A minibinder against a PadR family transcriptional regulator, one variant at a time

Target, PadR family transcriptional regulator: MAIQHAVLALLARGPSYGYELKGAFEAAVGPQWGPLNIGHLYQILDRLSRDGLVVAERRSQPVKPDRVVYEITADGRAELDRWLTAPSPRSGGFRDDFFLKVTAAARSGEASVVRSVLTNQRGHLLRELRNLDGLRRRADDPVVRLLLSAAGRHVEADLAFVDDAEAALLADGGVTLAGLADAPPSDRSAGRAARADPIDAAARPDDGTGPTRAAG
Starting binder: SDDSEENEAIKEYIKEQIDYLIALAFLLEAALFEDPGGSDNDIIREIIRQMQEEIARLERLLEQYQ

The two are predicted to dock like this:
């Protein structure tokens, strides 16, 4: 679906030769996977033509070889407009690969495993955010800046999740979302039901007053 | 079986993610072709490179479900 609408968007600006679409598509995928994916592009072009969304015309050239020219139809423009104006559904909120990793680490019952997973991810995300911010400050084109801002916002959301996981899984001796540890705590006495001493209850020393969120 | 159906659902999800990345990289590559002297072209190439790294990662992940 996504590639079909990208083709329609490119052709909405004017007719294109098939070899130009091929060249841009191969460059987009890159040298490792581009050749494996080019048949996919031609299958999409054939489907769009069969569905009446584009027309393909063989043109004789004075210098050879013959070339196929693709042009969007009125139905293709209507399909593009339908897709552009429809809201994009957000993909499933529970299909986060890192959330699975955090959940698995939490079920190990080892705070050191959870801490390592969160620390490693945070370091990676902070490096990525710095790179995106550097590119964004240099970009002049509003669409390019918007893409970099969108990427940065997603990294910031992932960093916030890392902070949330740290607070939920490691603070106050491993307090869970239900307020009780379901896995063996790594830093606290599992057999003590009484309110922990202030030492045992110190999540970070200042849950409301300390350094807050991103370690940036 | 349930395992076979779950594998097919995972493969379809991965393929959808690959298709979105390719589609966006495709639009960016077309912009490079249309304006070879664009002032942001080095940045656009870096964005495409990052998308290509993710495409490659997902293609390898997809191979693990064969």
């Amino acid at each position: 679906m996504a590639i079909q609408h990208a083709v329609l968007a490119l052709l909405a600006r004017g007719p294109s030769y098939g070899y130009e679409l091929k060249g841009a598509f191969e460059a987009a995928v890159g040298p490792q996977w581009g050749p494996l994916n080019i048949g996919h592009l031609y299958q999409i072009l054939d489907r769009l033509s069969r569905d009446g969304l584009v027309v393909a015309e063989r043109r004789s050239q004075p210098v050879k070889p013959d070339r196929v020219v693709y042009e969007i139809t009125a139905d293709g423009r209507a399909e593009l407009d339908r897709w552009l104006t429809a809201p994009s559904p957000r993909s499933g909120g529970f299909r986060d690969d890192f959330f699975l990793k955090v959940t698995a680490a939490a079920r190990s019952g080892e705070a050191s495993v959870v801490r390592s997973v969160l620390t490693n991810q945070r370091g990676h995300l902070l490096r990525e955010l710095r790179n995106l911010d550097g590119l964004r400050r240099r970009a002049d084109d509003p669409v390019v800046r918007l893409l970099l801002s969108a990427a940065g916002r997603h990294v910031e959301a992932d960093l916030a999740f890392v902070d949330d996981a740290e607070a939920a899984l490691l603070a106050d001796g491993g307090v869970t979302l239900a307020g009780l540890a379901d896995a063996p705590p790594s830093d606290r006495s599992a057999g003590r039901a009484a309110r922990a001493d202030p030492i045992d209850a110190a999540a970070r020393p200042d849950d409301g007053t300390g350094p807050t969120r991103a370690a940036g | 079986s349930d395992d076979s159906e779950e594998n097919e659902a995972i493969k379809e999800y991965i393929k959808e993610q690959i298709d979105y990345l390719i589609a966006l990289a495709f639009l960016l590559e077309a912009a490079l072709f249309e304006d070879p002297g664009g002032s942001d072209n080095d940045i656009i190439r870096e964005i495409i490179r990052q998308m290509q790294e993710e495409i490659a990662r997902l293609e390898r992940l997809l191979e693990q479900y064969q």

Every structure here is a computer model, and every effect on binding is read from a structure prediction model's score for the interface, not from an experiment.

The first variant carries E29K, and the reference it is compared with is the starting binder. E29 sits in the binder's first helix, against the target's A24, A27 and A28. E29K is predicted to weaken binding to the target, so the reference stays as it is. K29 keeps only A27, and the binder's F26 loses its contact with the target's L41, although D42 gains a salt bridge with the target's R138. A likely reason is that a charged side chain, whatever its sign, suits these small nonpolar alanines poorly.

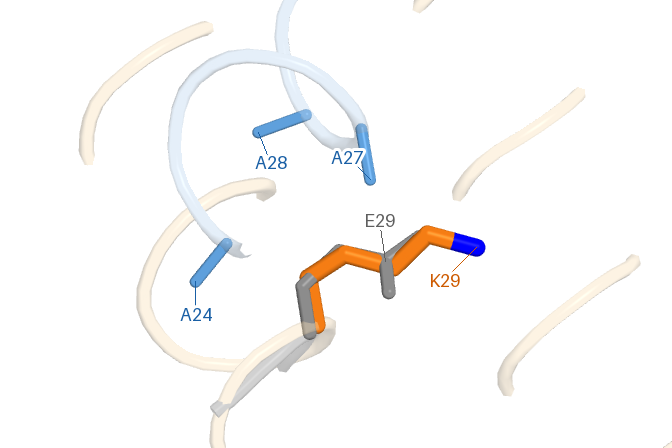
Close-up of E29K, with the old side chain in gray, the new one in orange and the target's A24, A27 and A28 in blue. These views use one predicted model apiece and draw its polar contacts as dashes; a bond that most other predictions lack is treated as absent in the text.

The next variant combines E29A/F33Q, both in the first helix. E29 touches the same three target alanines, while F33 lies against the target's G23 and A24. Relative to the reference, E29A/F33Q probably binds better, by prediction, and it becomes the new reference. A29 still touches all three alanines, now without a charge. Q33 rests on the target's A24, and its side chain hydrogen-bonds to the backbone of E20 and A24. The modeled pose also shifts, so the gain can't be divided between the two mutations.

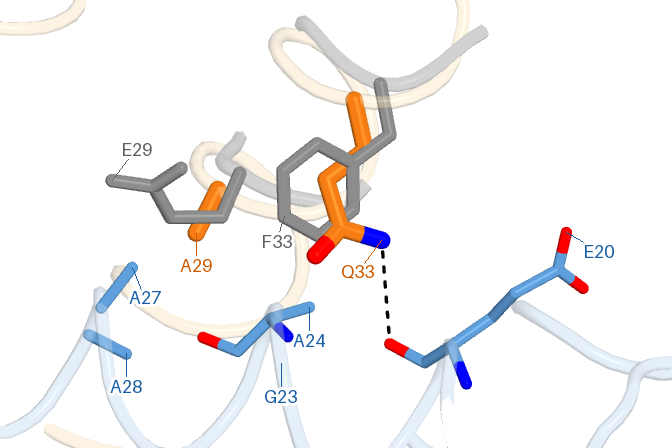
Close-up of E29A and F33Q with the target's E20, G23, A24, A27 and A28.

Next comes E16L/I22E. In the reference, E16 has no steady contact with the target, while I22 nestles against the target's I3, F25 and V29. What is modeled in this case is E16L/I22E, and it appears to impair predicted binding to the target; the reference is kept. E22 makes only slight contact with I3, A28 and V29, the pose shifts, and the binder's D19 loses its contacts with the target's A2 and I3. Placing a charge among nonpolar residues probably contributes, though L16, which still touches nothing steadily, can't be ruled out.

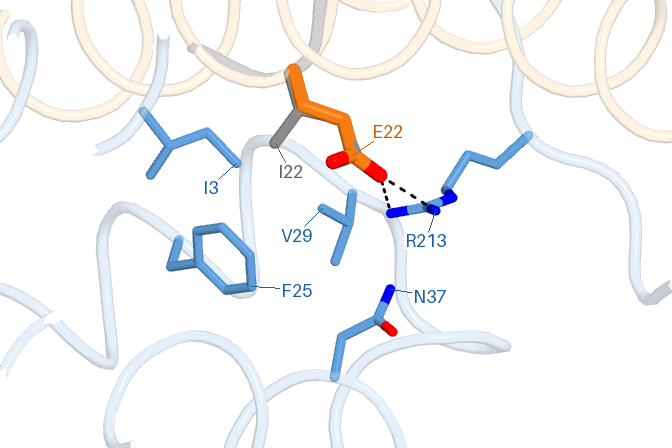
Close-up of I22E with the target's I3, F25, V29, N37 and R213.

E59F is a single mutation in the second helix, where E59 leans on the target's W33. Basically, E59F pushes predicted binding upward, and this variant becomes the reference. F59 covers W33 and also reaches the target's N37. The pose moves somewhat, and the binder's D19 now touches the target's A2. A plausible reason is that an aromatic ring is a better partner for tryptophan than a charged glutamate.

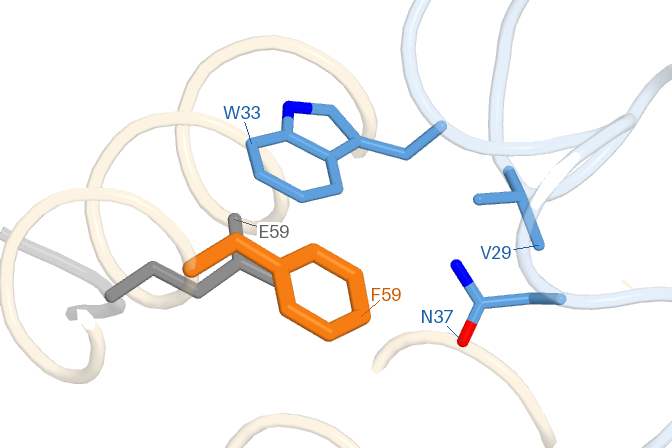
Close-up of E59F with the target's V29, W33 and N37.

The binder is next altered by D40E/Q52I. D40, at the start of the second helix, touches the target's A139 and D140 and hydrogen-bonds to the backbone of D140 and D141, despite the like charge of D140 nearby. Q52, farther along, hydrogen-bonds to the backbone of the target's A27 and lies against V29 and G30. The binder's predicted grip on the target is greatly loosened, so the reference stands. E40 keeps D40's contacts and adds packing against D141. I52 touches only W33: its hydrocarbon side chain can't hydrogen-bond, which may explain part of the loss, but the two mutations aren't separated.

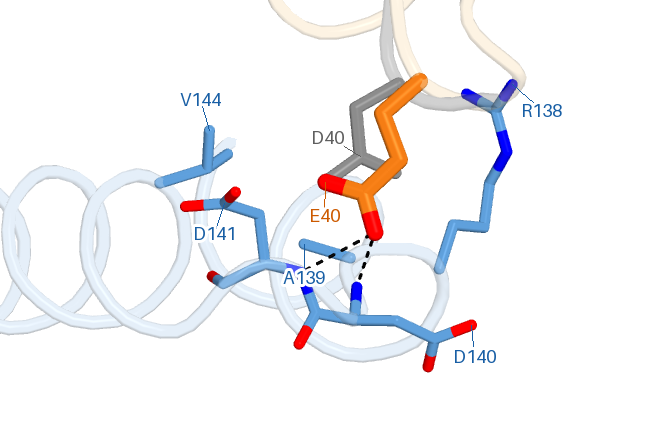
Close-up of D40E with the target's R138, A139, D140, D141 and V144.

E16F/Q52T returns to two positions already met: E16, without steady contact, and Q52, with its hydrogen bond to A27's backbone and its packing on V29 and G30. E16F/Q52T is predicted to weaken binding to the target by a wide margin, and the reference doesn't change. F16 only grazes the target's S91. T52 hydrogen-bonds to the backbone of A28 instead, but gives up V29 and G30, perhaps because threonine is shorter than glutamine. How much each mutation costs is unknown.

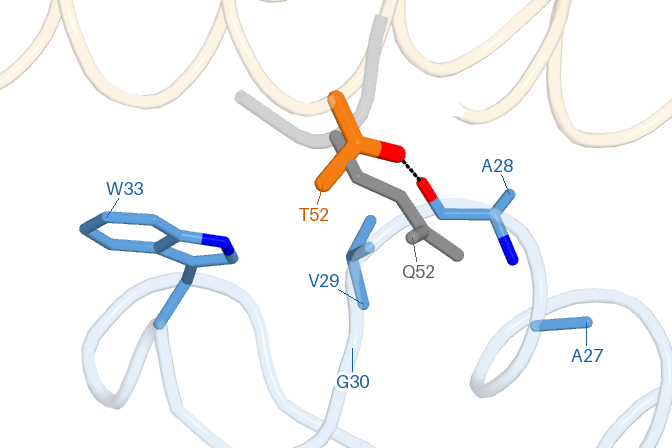
Close-up of Q52T with the target's A27, A28, V29, G30 and W33.

A29I/E46M puts larger nonpolar side chains at two sites. A29 touches the target's A24 and A28, and E46, in the second helix, lightly brushes L135. Relative to the reference, A29I/E46M probably binds worse, by prediction, and isn't carried forward. Both new side chains gain contact, I29 with A27 and M46 more firmly with L135. Elsewhere, though, the binder's F26 loses the target's L21 and A30 loses L10. One inference is that isoleucine is too bulky beside the alanines and disturbs its neighbors.

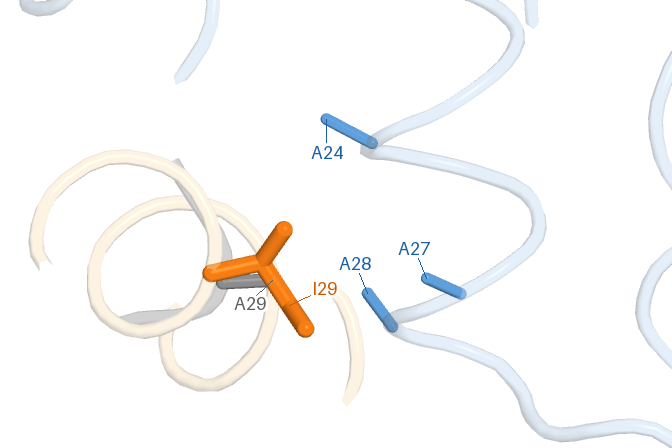
Close-up of A29I with the target's A24, A27 and A28.

Q17E changes one residue of the first helix, and Q17 has no steady contact with the target. What is modeled here is a single added negative charge, and it appears to impair predicted binding; the reference remains. E17 has no steady contact either, and no other contact changes, so the contacts don't explain this result.

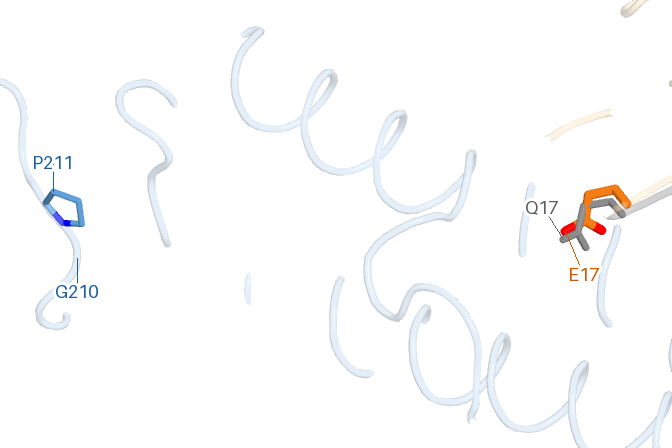
Close-up of Q17E with the target's G210 and P211.

A30P/D40N pairs a mutation in each helix. A30 touches the target's L10, and D40 makes the contacts with A139, D140 and D141 described earlier. Basically, A30P/D40N pushes predicted binding sharply downward, and the reference is retained. P30 leaves L10 for A24, and the binder's Q33 loses its hydrogen bond to E20's backbone. N40 keeps both backbone hydrogen bonds and adds one to D140 itself, but no longer packs on A139. Proline fits poorly inside a helix, so A30P is a reasonable suspect, though not an isolated one.

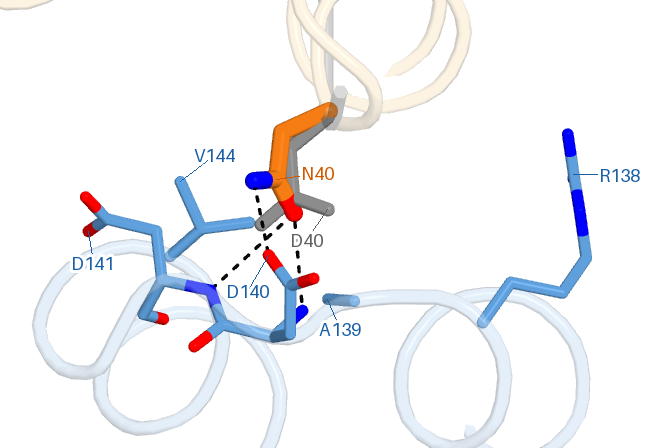
Close-up of D40N with the target's R138, A139, D140, D141 and V144.

The binder is now altered by F26I/L28I. F26 is the first helix's most connected residue, surrounded by the target's V7, L10, L21, A24, F25 and L41, while L28 touches L147. The predicted grip on the target is much loosened, and the reference stays in place. I28 keeps L147, but I26 reaches only L10, F25 and A28. The likely reason is that isoleucine, smaller and without a ring, fills less of the space that phenylalanine occupies.

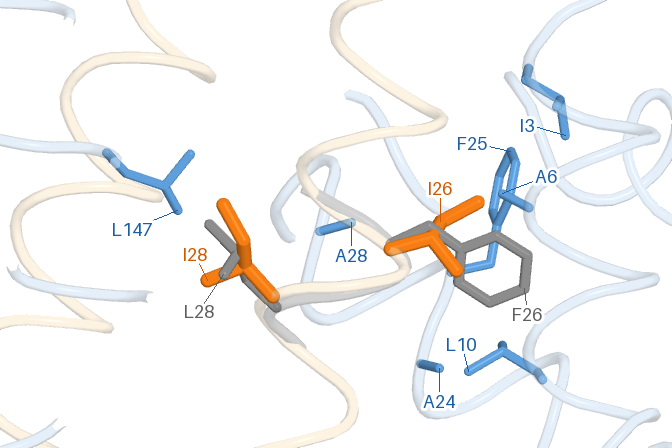
Close-up of F26I and L28I with the target's I3, A6, L10, A24, F25, A28 and L147.

A23I/Q33A changes two more first-helix residues. A23 sits against the target's A2 and I3, and Q33 has its hydrogen bonds to the backbone of E20 and A24. A23I/Q33A is predicted to weaken binding to the target strongly, leaving the reference unchanged. I23 adds contact with M1, but the binder's D19 loses its hydrogen bonds to the backbone of M1 and A2. A33 touches nothing steadily, since alanine's side chain can't hydrogen-bond. Either mutation, or both, could be responsible.

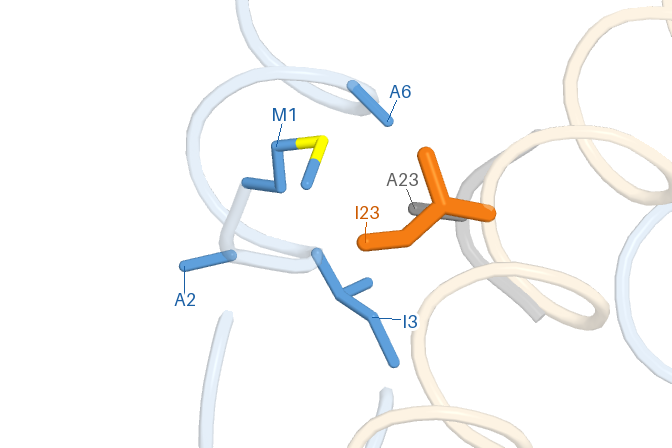
Close-up of A23I with the target's M1, A2, I3 and A6.

E16Q/A25K joins the contact-free position 16 to A25, which lies on the target's A28. Relative to the reference, E16Q/A25K probably binds far worse, by prediction, so it is set aside. Q16 remains without steady contact. K25 stays on A28 and even hydrogen-bonds to its backbone, yet the binder's I22 loses the target's F25 and D19 loses A2. Perhaps a long, charged side chain is hard to accommodate where alanine fitted closely.

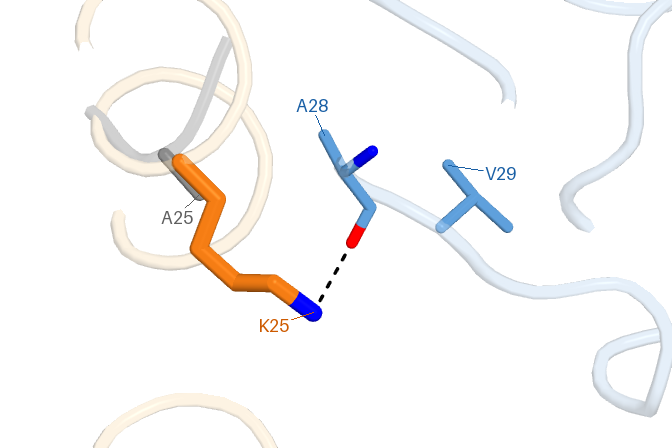
Close-up of A25K with the target's A28 and V29.

Y13V/Y20L replaces two tyrosines that make only light contact, Y13 with the target's R95 and Y20 with A2. What is modeled in this case appears to leave predicted binding about the same, and the reference is kept. V13 still only brushes R95, while L20 settles more firmly on A2. Against that, D19 loses its packing on A2 and its hydrogen bonds to the backbone of M1 and A2. These gains and losses may roughly cancel.

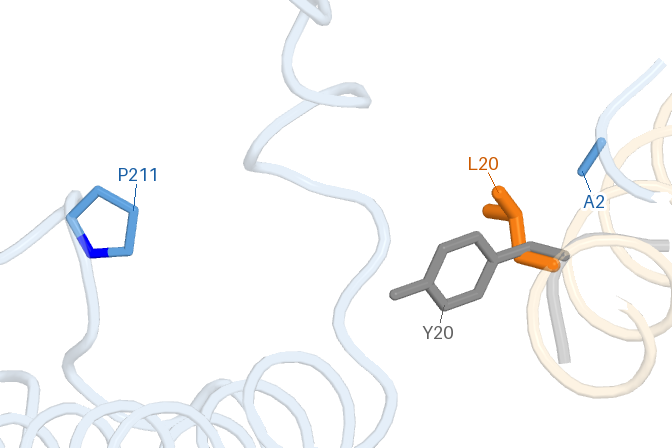
Close-up of Y20L with the target's A2 and P211.

F26L/S39F pairs the well-surrounded F26 with S39, a loop residue that grazes the target's D140. Basically, F26L/S39F pushes predicted binding downward, and the reference holds. F39 makes fuller contact with D140, but L26 keeps only L10, A24 and F25 of F26's six partners. As leucine is smaller than phenylalanine and lacks its ring, poorer filling is a fair inference, with S39F as a possible contributor.

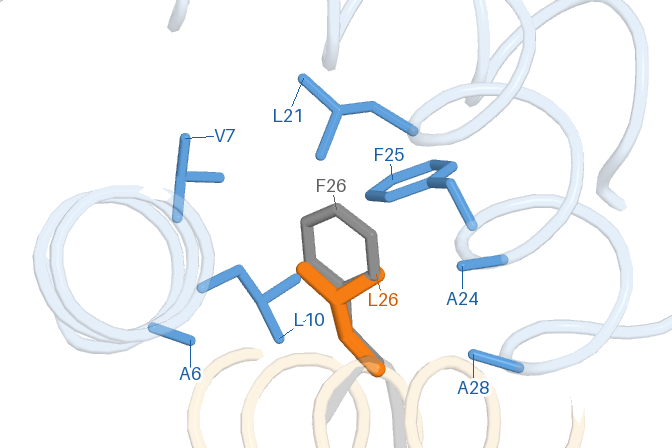
Close-up of F26L with the target's A6, V7, L10, L21, A24, F25 and A28.

The binder is altered by D2G/Y20K. D2, in the loop before the first helix, has no steady contact with the target, and Y20 just touches A2. The predicted grip on the target is tightened, and this variant becomes the reference. Yet G2 still touches nothing steadily and K20 meets A2 as lightly as tyrosine did. Both mutations make the binder less negative, but the contacts don't show why that would help, or which mutation matters.

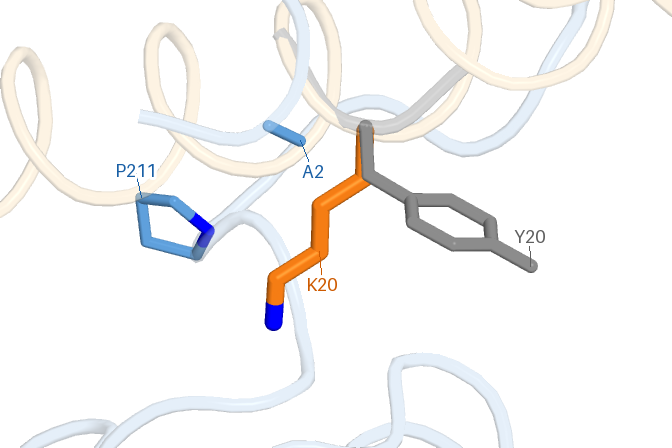
Close-up of Y20K with the target's A2 and P211.

S39P is a single mutation in the loop between the helices, where S39 grazes the target's D140. S39P is predicted to leave binding to the target about the same, so the reference is not replaced. P39 loses that slight touch, the binder's I43 lets go of L135, and A29 gains A27. The small effect fits a side chain that had little contact to lose.

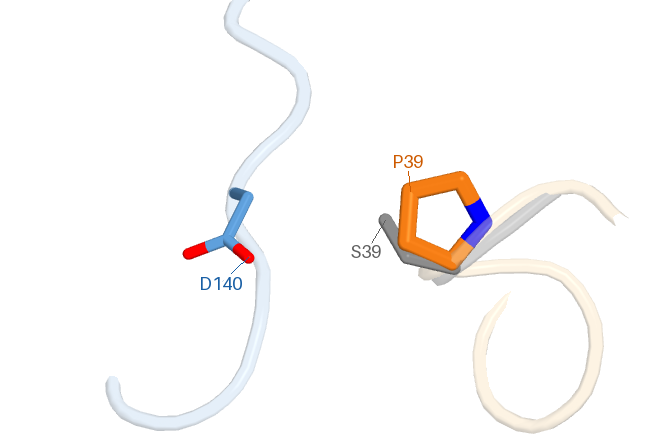
Close-up of S39P with the target's D140.

The best design overall is therefore the variant with E29A/F33Q, E59F and D2G/Y20K, predicted to bind far better than the starting binder.

Final binder: SGDSEENEAIKEYIKEQIDKLIALAFLLAAALQEDPGGSDNDIIREIIRQMQEEIARLFRLLEQYQ

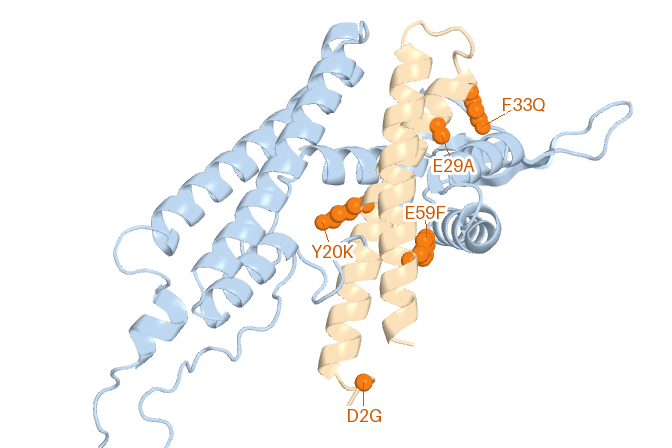
The whole final complex, with the target in pale blue, the binder in pale orange and the side chains that differ from the start as orange spheres.

Taken together, the predictions favor a binder whose first helix presents a nonpolar face to this target. At position 26 they favor phenylalanine, set among V7, L10, L21, A24, F25 and L41; isoleucine and leucine both lose contacts there, though each was tried alongside another mutation. I22 suits I3, F25 and V29, and a charge there is best avoided. Positions 23, 25, 29 and 30 lie close to the target and seem to want alanine: lysine at 29 does worse on its own, while the larger or charged replacements at the others, and isoleucine at 29, fail only in company.

Polar side chains appear useful where they reach the target's backbone: Q33 at E20 and A24, Q52 at A27, and D40 at D140 and D141. Replacements at 52 and 40 all come in weaker pairs, so their separate costs remain uncertain. Near W33, phenylalanine at position 59 has the clearest support, because it was tested alone. Positions 13, 20 and 39 look more tolerant. Finally, Q17E and D2G/Y20K are reminders that predicted binding can change where the contacts offer no explanation, and that extra negative charge on this binder deserves caution.